Fitting a nanobody to a DUF4258 protein

How does a binder cover a surface where greasy side chains lie among charged ones? This site on a DUF4258 domain-containing protein from Methanomicrobia mixes isoleucine, leucine and tryptophan with lysines and acidic residues. Burying nonpolar surface is generally favorable, but a polar group stripped of water needs a new partner. All structures and outcomes here are computed rather than measured, so read every effect on binding as a prediction.

Target sequence: MDYDKIKKLTKEKKILITDHAWEAIDKREISTKEVISVILNGEIIEEYKEDKPCPSSLILGFVGSRSIHVLVALCKEHIRIITTYEPDAAKWVDYRFRKKEGK

Starting nanobody: QVQLVESGGGVVQPGRSLRLSCAASGFDENVPQEGWYRQAPGKQRELVASIFFVDGSTNYADSVKGRFTISRDNSKNTMYLQMNSLKPEDTAVYYCAKVLWTEEWVIKRYWGQGTQVTVSS

This is the structural model for those sequences.
Amino acid sequence: MDYDKIKKLTKEKKILITDHAWEAIDKREISTKEVISVILNGEIIEEYKEDKPCPSSLILGFVGSRSIHVLVALCKEHIRIITTYEPDAAKWVDYRFRKKEGK
Amino acid sequence: QVQLVESGGGVVQPGRSLRLSCAASGFDENVPQEGWYRQAPGKQRELVASIFFVDGSTNYADSVKGRFTISRDNSKNTMYLQMNSLKPEDTAVYYCAKVLWTEEWVIKRYWGQGTQVTVSS
Repeated sequence: MDYDKIKKLTKEKKILITDHAWEAIDKREISTKEVISVILNGEIIEEYKEDKPCPSSLILGFVGSRSIHVLVALCKEHIRIITTYEPDAAKWVDYRFRKKEGK
Repeated sequence: QVQLVESGGGVVQPGRSLRLSCAASGFDENVPQEGWYRQAPGKQRELVASIFFVDGSTNYADSVKGRFTISRDNSKNTMYLQMNSLKPEDTAVYYCAKVLWTEEWVIKRYWGQGTQVTVSS
């Protein structure tokens, strides 16, 4: 349900890119085209319903051999791209499952 | 060709005001984001003020809230930064920026060349 709205707003170009996201895109050499591809073709792997200013979702996608996370906030009439990065194997299993302390 | 031209910088005494302008050309009108940034010597470029046109919201750095106002004249395709109660720590090169969709699923941020603001006693 919520992911359909994220995709709809993305296709309608109702996107705010935060300064943190611009820094992440530049620093990690992840293009805006790759970010959009992840949003449109990926899967939500975590949700943060208490995030401000709007609830956010972590989206996993693949562009070529590259695995990419995009953190997207869903606001009433637009989305915000909060950050993007390649998931660190030290923190993620199969790019999807957050590693936890303890066994 | 997208072109952004800043003007209105200068040297002023603390407590005075300046108004910066950013004239833009070379694209259609639908600009979802635009803003002002500044970079002081030896520091990273930082956001000063921005406008998101989908909902009309504005955002200001804490250091300038209540002193600076971002605005736009849509008829002239010109963005403004009114800077009141200037302080020496406002000394920087000020840049305007605009975020545009290009063809396909590509978003670019374009920068002006910058205008110097110097606040010194």

Numbering is sequential along each chain and follows no antibody scheme. The target presents Ile15, Leu16 and Ile17 on a strand, with Asp19, Trp22, Thr32, Lys33 and Ile36 on helices. The nanobody meets them with its variable loops, CDR1, CDR2 and CDR3, and part of its framework. Each mutant carries one swap in the nanobody and is compared with the working design, the best found up to that point.

1. Arg109Met, in CDR3, ranks worse than the starting nanobody. The arginine forms a salt bridge with target Asp19 and lies against target Trp22. Methionine keeps the ring contact but has no charge to offer the aspartate. The binder shifts, picking up some packing elsewhere while losing the hydrogen bonds from its Tyr37 to target Asp19 and from its Gln33 to the target Ile17 backbone. The salt bridge probably helps set the binder's orientation, and Arg109 stays.

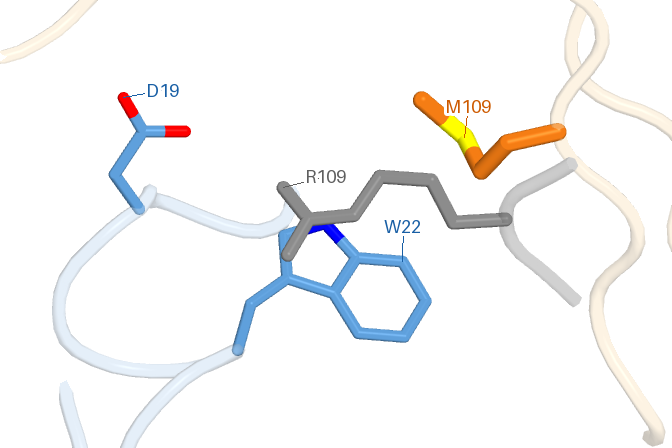
Arg109Met beside target Asp19 and Trp22, with the old side chain in gray, the new one in orange and target residues in blue. These views use one predicted model apiece and draw its polar contacts as dashes; the discussion ignores those that don't recur across predictions.

2. With Gln33Tyr in CDR1, predicted affinity rises. The glutamine rests on target Leu16 and hydrogen-bonds to the backbone of target Ile17, whereas the tyrosine makes no consistent contact with the target. The contacts therefore do not explain the gain. This mutant becomes the working design.

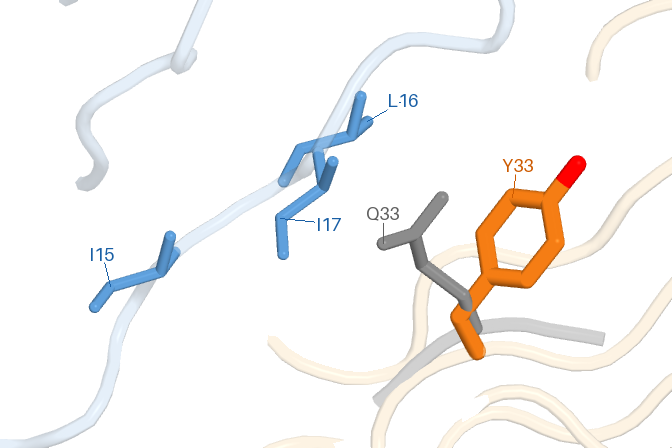
Gln33Tyr with target Ile15, Leu16 and Ile17.

3. Val106Thr, in CDR3, makes predicted affinity fall sharply. Valine sits against target Lys33, but threonine only grazes that residue and target Thr32. The binder moves, and its Tyr37 loses the hydrogen bond to target Asp19, its Phe52 leaves target Ile15 and its Trp105 leaves target Leu40. Since the swap trades a methyl for a hydroxyl with little change in size, the position seems to prefer a nonpolar surface, perhaps to meet the lysine's hydrocarbon stem. Valine is kept.

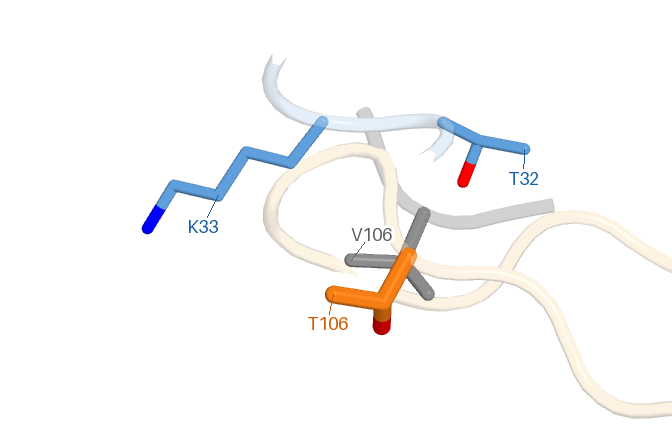
Val106Thr with target Thr32 and Lys33.

4. The neighboring CDR3 swap, Ile107Val, ranks far worse. Both residues touch target Ile17, Trp22 and Thr32, and both hydrogen-bond to that threonine through their backbone. Elsewhere, binder Tyr33 engages the target strand and binder Trp105 gains a backbone hydrogen bond, but the Tyr37 bond to target Asp19 disappears, along with packing on target Lys33 and Leu40. Valine is one carbon smaller and may fill this hydrophobic spot less snugly, though its unchanged partners leave the size of the loss unexplained. Ile107 remains.

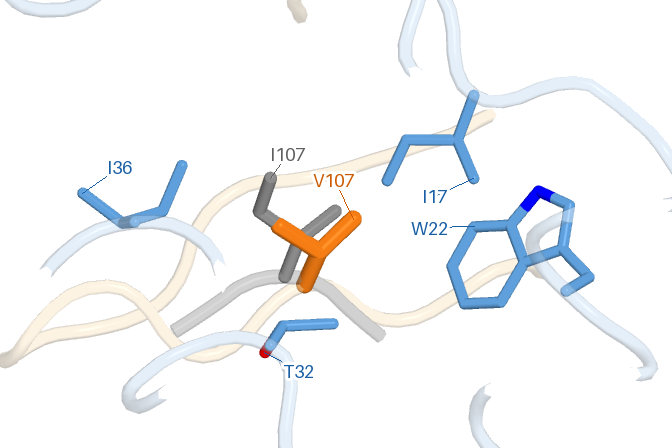
Ile107Val among target Ile17, Trp22, Thr32 and Ile36.

5. Trp105Tyr, also in CDR3, leaves predicted affinity about level. Tryptophan covers target Lys11, Ile36 and Leu40. Tyrosine keeps the isoleucine and leucine but exchanges target Lys11 for Lys33, with which it also forms a hydrogen bond between backbones. Either aromatic ring appears adequate for this patch, and the working design keeps tryptophan.

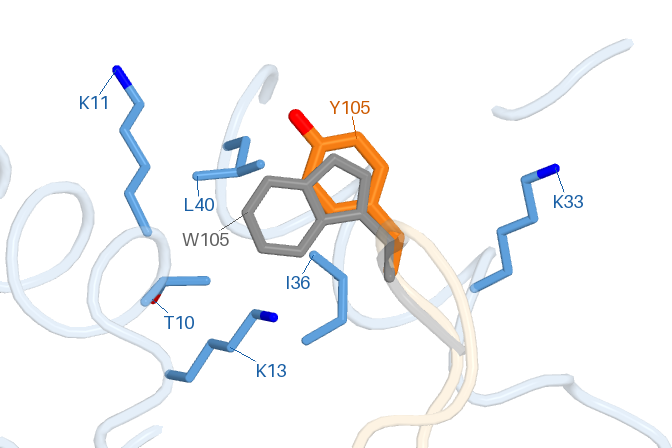
Trp105Tyr with target residues including Lys11, Lys33, Ile36 and Leu40.

6. Arg109Met, now made in the design carrying Tyr33, ranks far worse. The arginine again pairs with target Asp19 and leans on target Trp22, but this mutant cannot be placed reliably on the target, so there are no new contacts to read. A loss in both backgrounds supports the inference that the charge pair matters. The swap is dropped.

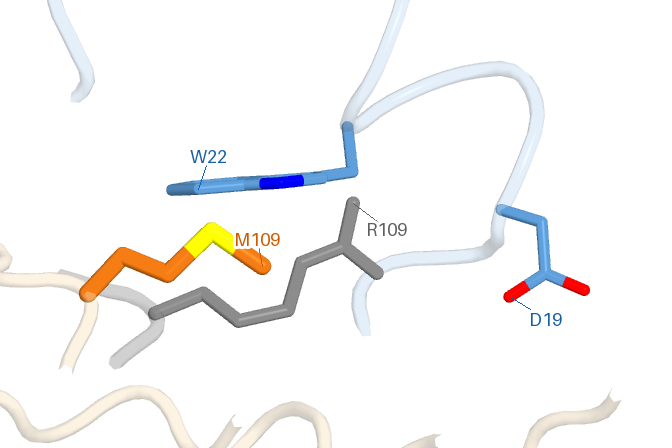
Arg109Met with target Asp19 and Trp22.

7. Predicted affinity falls steeply with Lys108Tyr in CDR3. Lysine and tyrosine alike only brush target Trp22, yet the binder repositions. It gains contacts at target Lys14 and Leu16, including a salt bridge from its Asp55 to that lysine, while its Tyr37 loses target Asp19 altogether and its Val99 comes off target Trp22. The bulky ring may act indirectly by changing how the loop sits. Lys108 is retained.

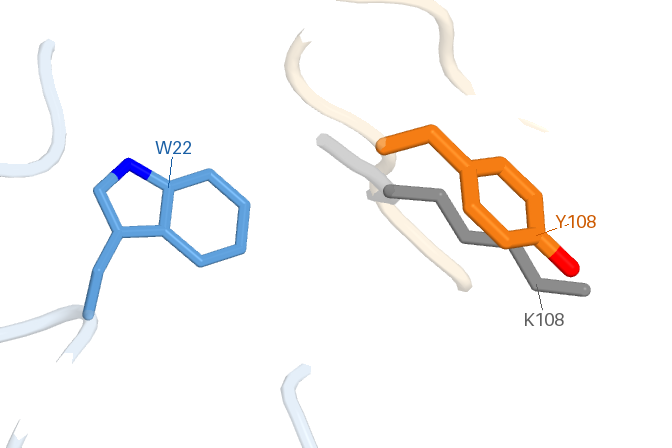
Lys108Tyr with target Trp22.

8. Val99Asp, near the start of CDR3, ranks better. Valine simply rests against target Trp22, while aspartate keeps that contact and adds a hydrogen bond to it. Binder Tyr33 also settles on target Leu16. Although tryptophan is largely hydrophobic, its ring NH is a hydrogen-bond donor, and supplying an acceptor is a plausible source of the gain. Asp99 joins Tyr33 in the working design.

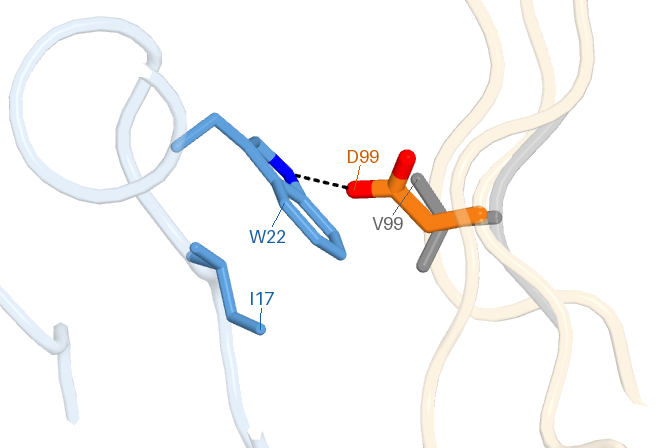
Val99Asp with target Ile17 and Trp22.

9. Trp105Tyr, repeated with Asp99 in place, ranks about the same as the working design. Here tryptophan reaches target Lys11, Lys13, Ile36 and Leu40, and tyrosine retains only the isoleucine and leucine. Giving up the lysines at no clear cost suggests that the nonpolar contacts are the useful part of this position. Trp105 stays.

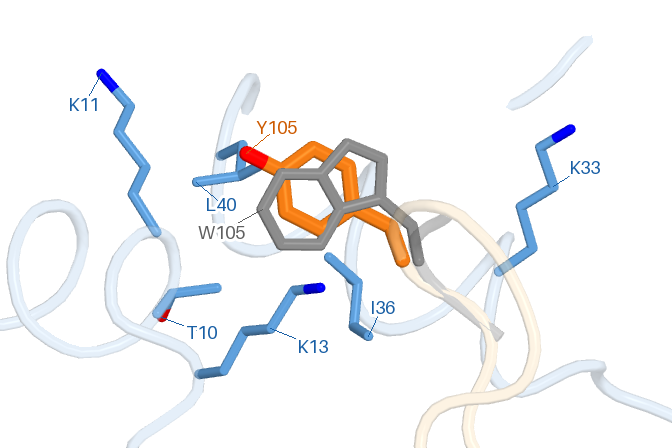
Trp105Tyr with target residues including Lys11, Lys13, Ile36 and Leu40.

10. Lys108Glu reverses a charge in CDR3, and predicted affinity hardly moves. Glutamate, like lysine, has only a glancing contact with target Trp22. The positive charge thus seems dispensable, which points to tyrosine's shape or bulk as the likelier trouble in the earlier mutant. The working design is unchanged.

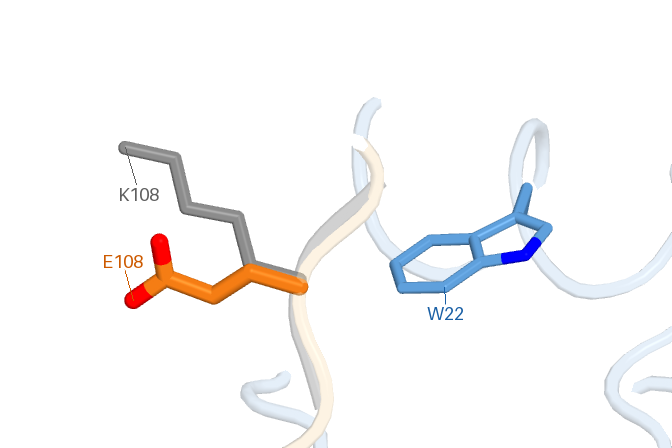
Lys108Glu with target Trp22.

11. In CDR2, Asp55Val makes no clear difference to the ranking. Aspartate scarcely reaches target His78, whereas valine packs against it, but binder Ile107 loses its packing on target Thr32. These changes may offset each other, or both may be minor. The swap is not carried forward.

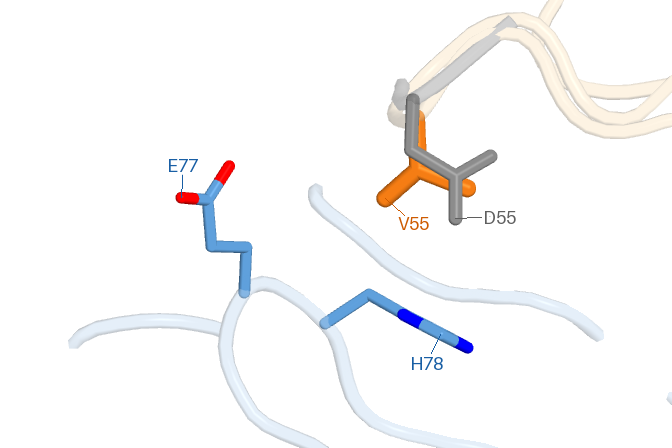
Asp55Val with target Glu77 and His78.

12. Asp99Tyr, in CDR3, brings a large fall in predicted affinity. Tyrosine still touches target Trp22 and adds both packing on target Ile17 and a hydrogen bond to its backbone, but the aspartate's bond to the tryptophan is gone. Among other changes, binder Trp101 loses target Ile36, and binder Asp55 comes close to the like-charged target Glu77. The larger ring probably disturbs the surrounding fit while removing a useful polar pairing. Asp99 is kept.

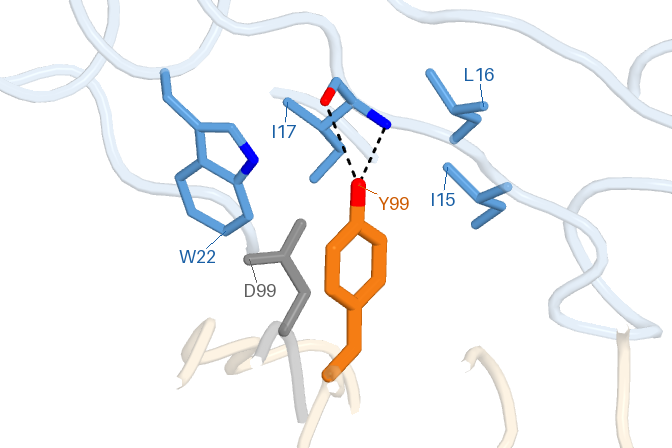
Asp99Tyr with target Ile15, Leu16, Ile17 and Trp22.

13. The CDR3 mutant Ile107His ranks far worse. Isoleucine nestles among target Ile17, Trp22 and Thr32, while the histidine mutant yields no trustworthy bound arrangement. A flat, polar ring is likely a poor substitute in this mostly nonpolar spot. Together with the valine result, this suggests that both size and chemistry count, and isoleucine stays.

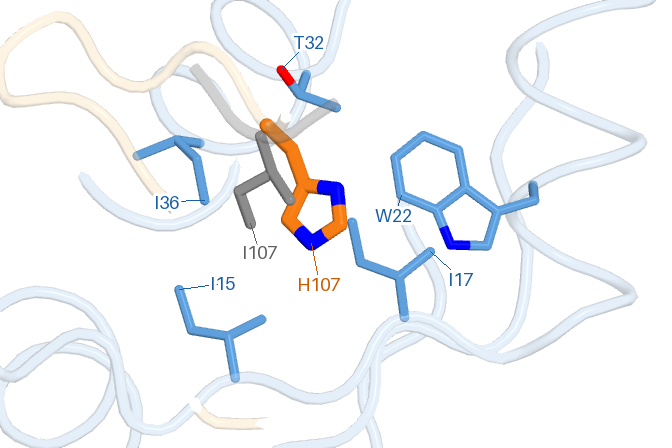
Ile107His with target Ile15, Ile17, Trp22, Thr32 and Ile36.

14. With Trp101Leu in CDR3, predicted affinity falls a long way. Tryptophan spans target Lys13, Ile15 and Ile36, linking the strand to a helix. Leucine reaches only the lysine. It is hydrophobic too, but apparently lacks the breadth to cover the isoleucines, so Trp101 remains.

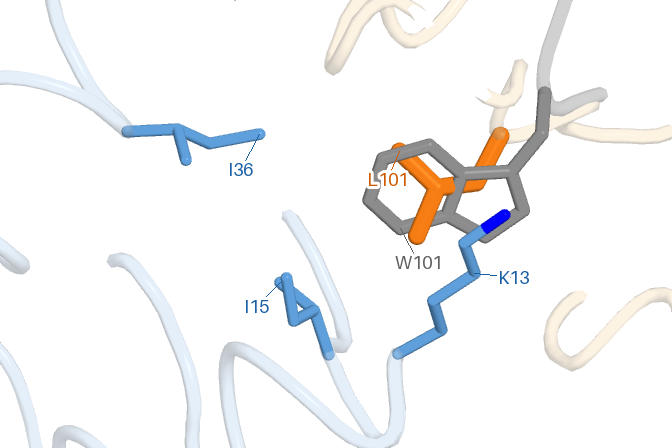
Trp101Leu with target Lys13, Ile15 and Ile36.

15. Asp55Pro, in CDR2, ranks roughly level with the working design. Aspartate skims target His78, and proline makes similarly faint contact with target Glu77 and His78. With an acid, a valine and a proline all faring alike, this looks like a tolerant position on the rim of the interface. Aspartate is left in place.

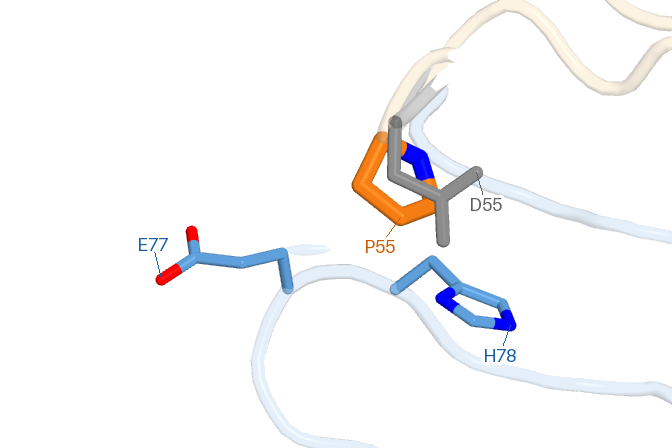
Asp55Pro with target Glu77 and His78.

16. Arg109Ser, in CDR3, ranks far worse. No dependable model of the bound mutant emerges. Short, neutral serine cannot reproduce the salt bridge to target Asp19 and would be expected to cover little of target Trp22. As with methionine, the missing charge is a likely cause, and arginine is retained.

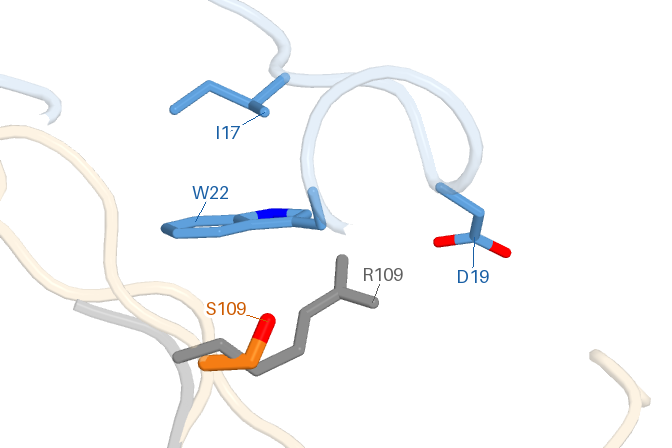
Arg109Ser laid onto the earlier design's pose, with target Ile17, Asp19 and Trp22.

17. Predicted affinity falls with Phe52Trp in CDR2. Both rings lie against target Ile15, Leu16 and His78. Binder Val54 loses target Lys14, while binder Glu29 gains a salt bridge to target Lys13 and binder Trp105 gains packing and a backbone hydrogen bond with target Lys33. These contacts do not readily explain the decline, though the larger ring may fit less comfortably. Phe52 stays.

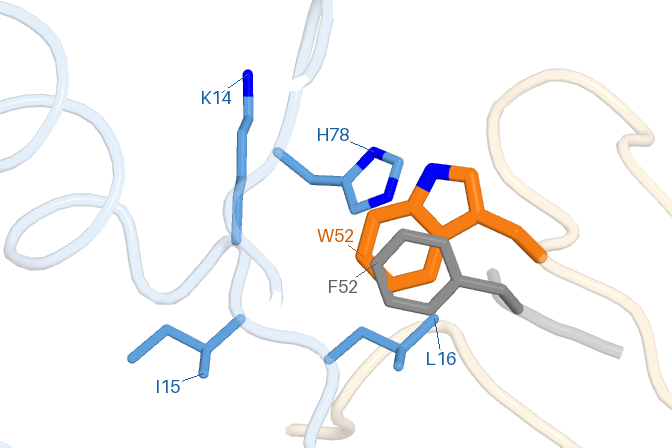
Phe52Trp with target Lys14, Ile15, Leu16 and His78.

18. Pro32Leu, in CDR1, ranks better. Proline hardly meets target Ile15, whereas leucine extends far enough to pack against it. The gain plausibly comes from burying more of a hydrophobic side chain already touched by binder Phe52 and Trp101, although releasing proline's backbone constraint could also contribute. Leu32 enters the working design.

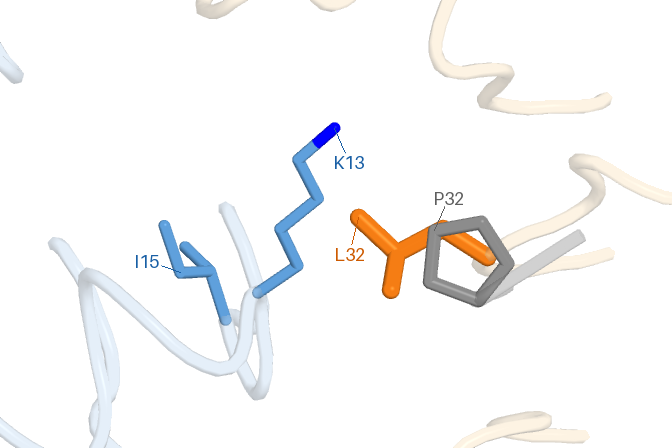
Pro32Leu with target Lys13 and Ile15.

The best design overall combines Pro32Leu, Gln33Tyr and Val99Asp. It ranks far better than the starting nanobody, and its interface is predicted with confidence.

Final nanobody: QVQLVESGGGVVQPGRSLRLSCAASGFDENVLYEGWYRQAPGKQRELVASIFFVDGSTNYADSVKGRFTISRDNSKNTMYLQMNSLKPEDTAVYYCAKDLWTEEWVIKRYWGQGTQVTVSS

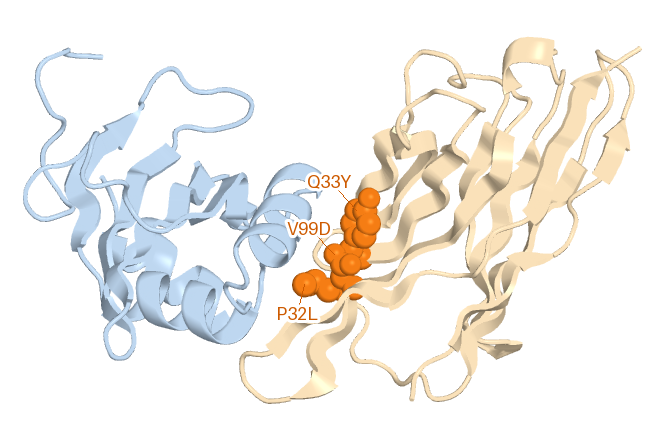
The final complex, with the target in pale blue, the binder in pale orange and the side chains that differ from the start as orange spheres.

Against this target, the predictions favor well-placed polar partners beside closely fitted hydrophobic ones. Target Asp19 is best met by the long, positive side chain of binder Arg109, accompanied by a hydrogen bond from framework Tyr37, which is never itself swapped. At target Trp22, a small hydrogen-bond acceptor, binder Asp99, is preferred to valine or tyrosine.

For the nonpolar surface, the favored binder has Ile107 against target Ile17 and Trp22, the broad Trp101 across target Ile15 and Ile36, Leu32 and Phe52 on the target strand, and Val106 against target Lys33. Either tryptophan or tyrosine serves at binder position 105, and binder Tyr33 is favored for reasons the contacts leave open. Binder position 55 tolerates varied chemistry, and 108 accepts either charge.

The predictions argue against removing the binder's charge at 109, shrinking 101 or 107, adding polarity at 106 or 107, and introducing larger aromatic side chains at 52, 99 or 108. Several mutants gain contacts and still rank worse, so the modeled site appears to reward an added contact mainly when the existing fit around target Asp19, Trp22 and the hydrophobic strand is preserved.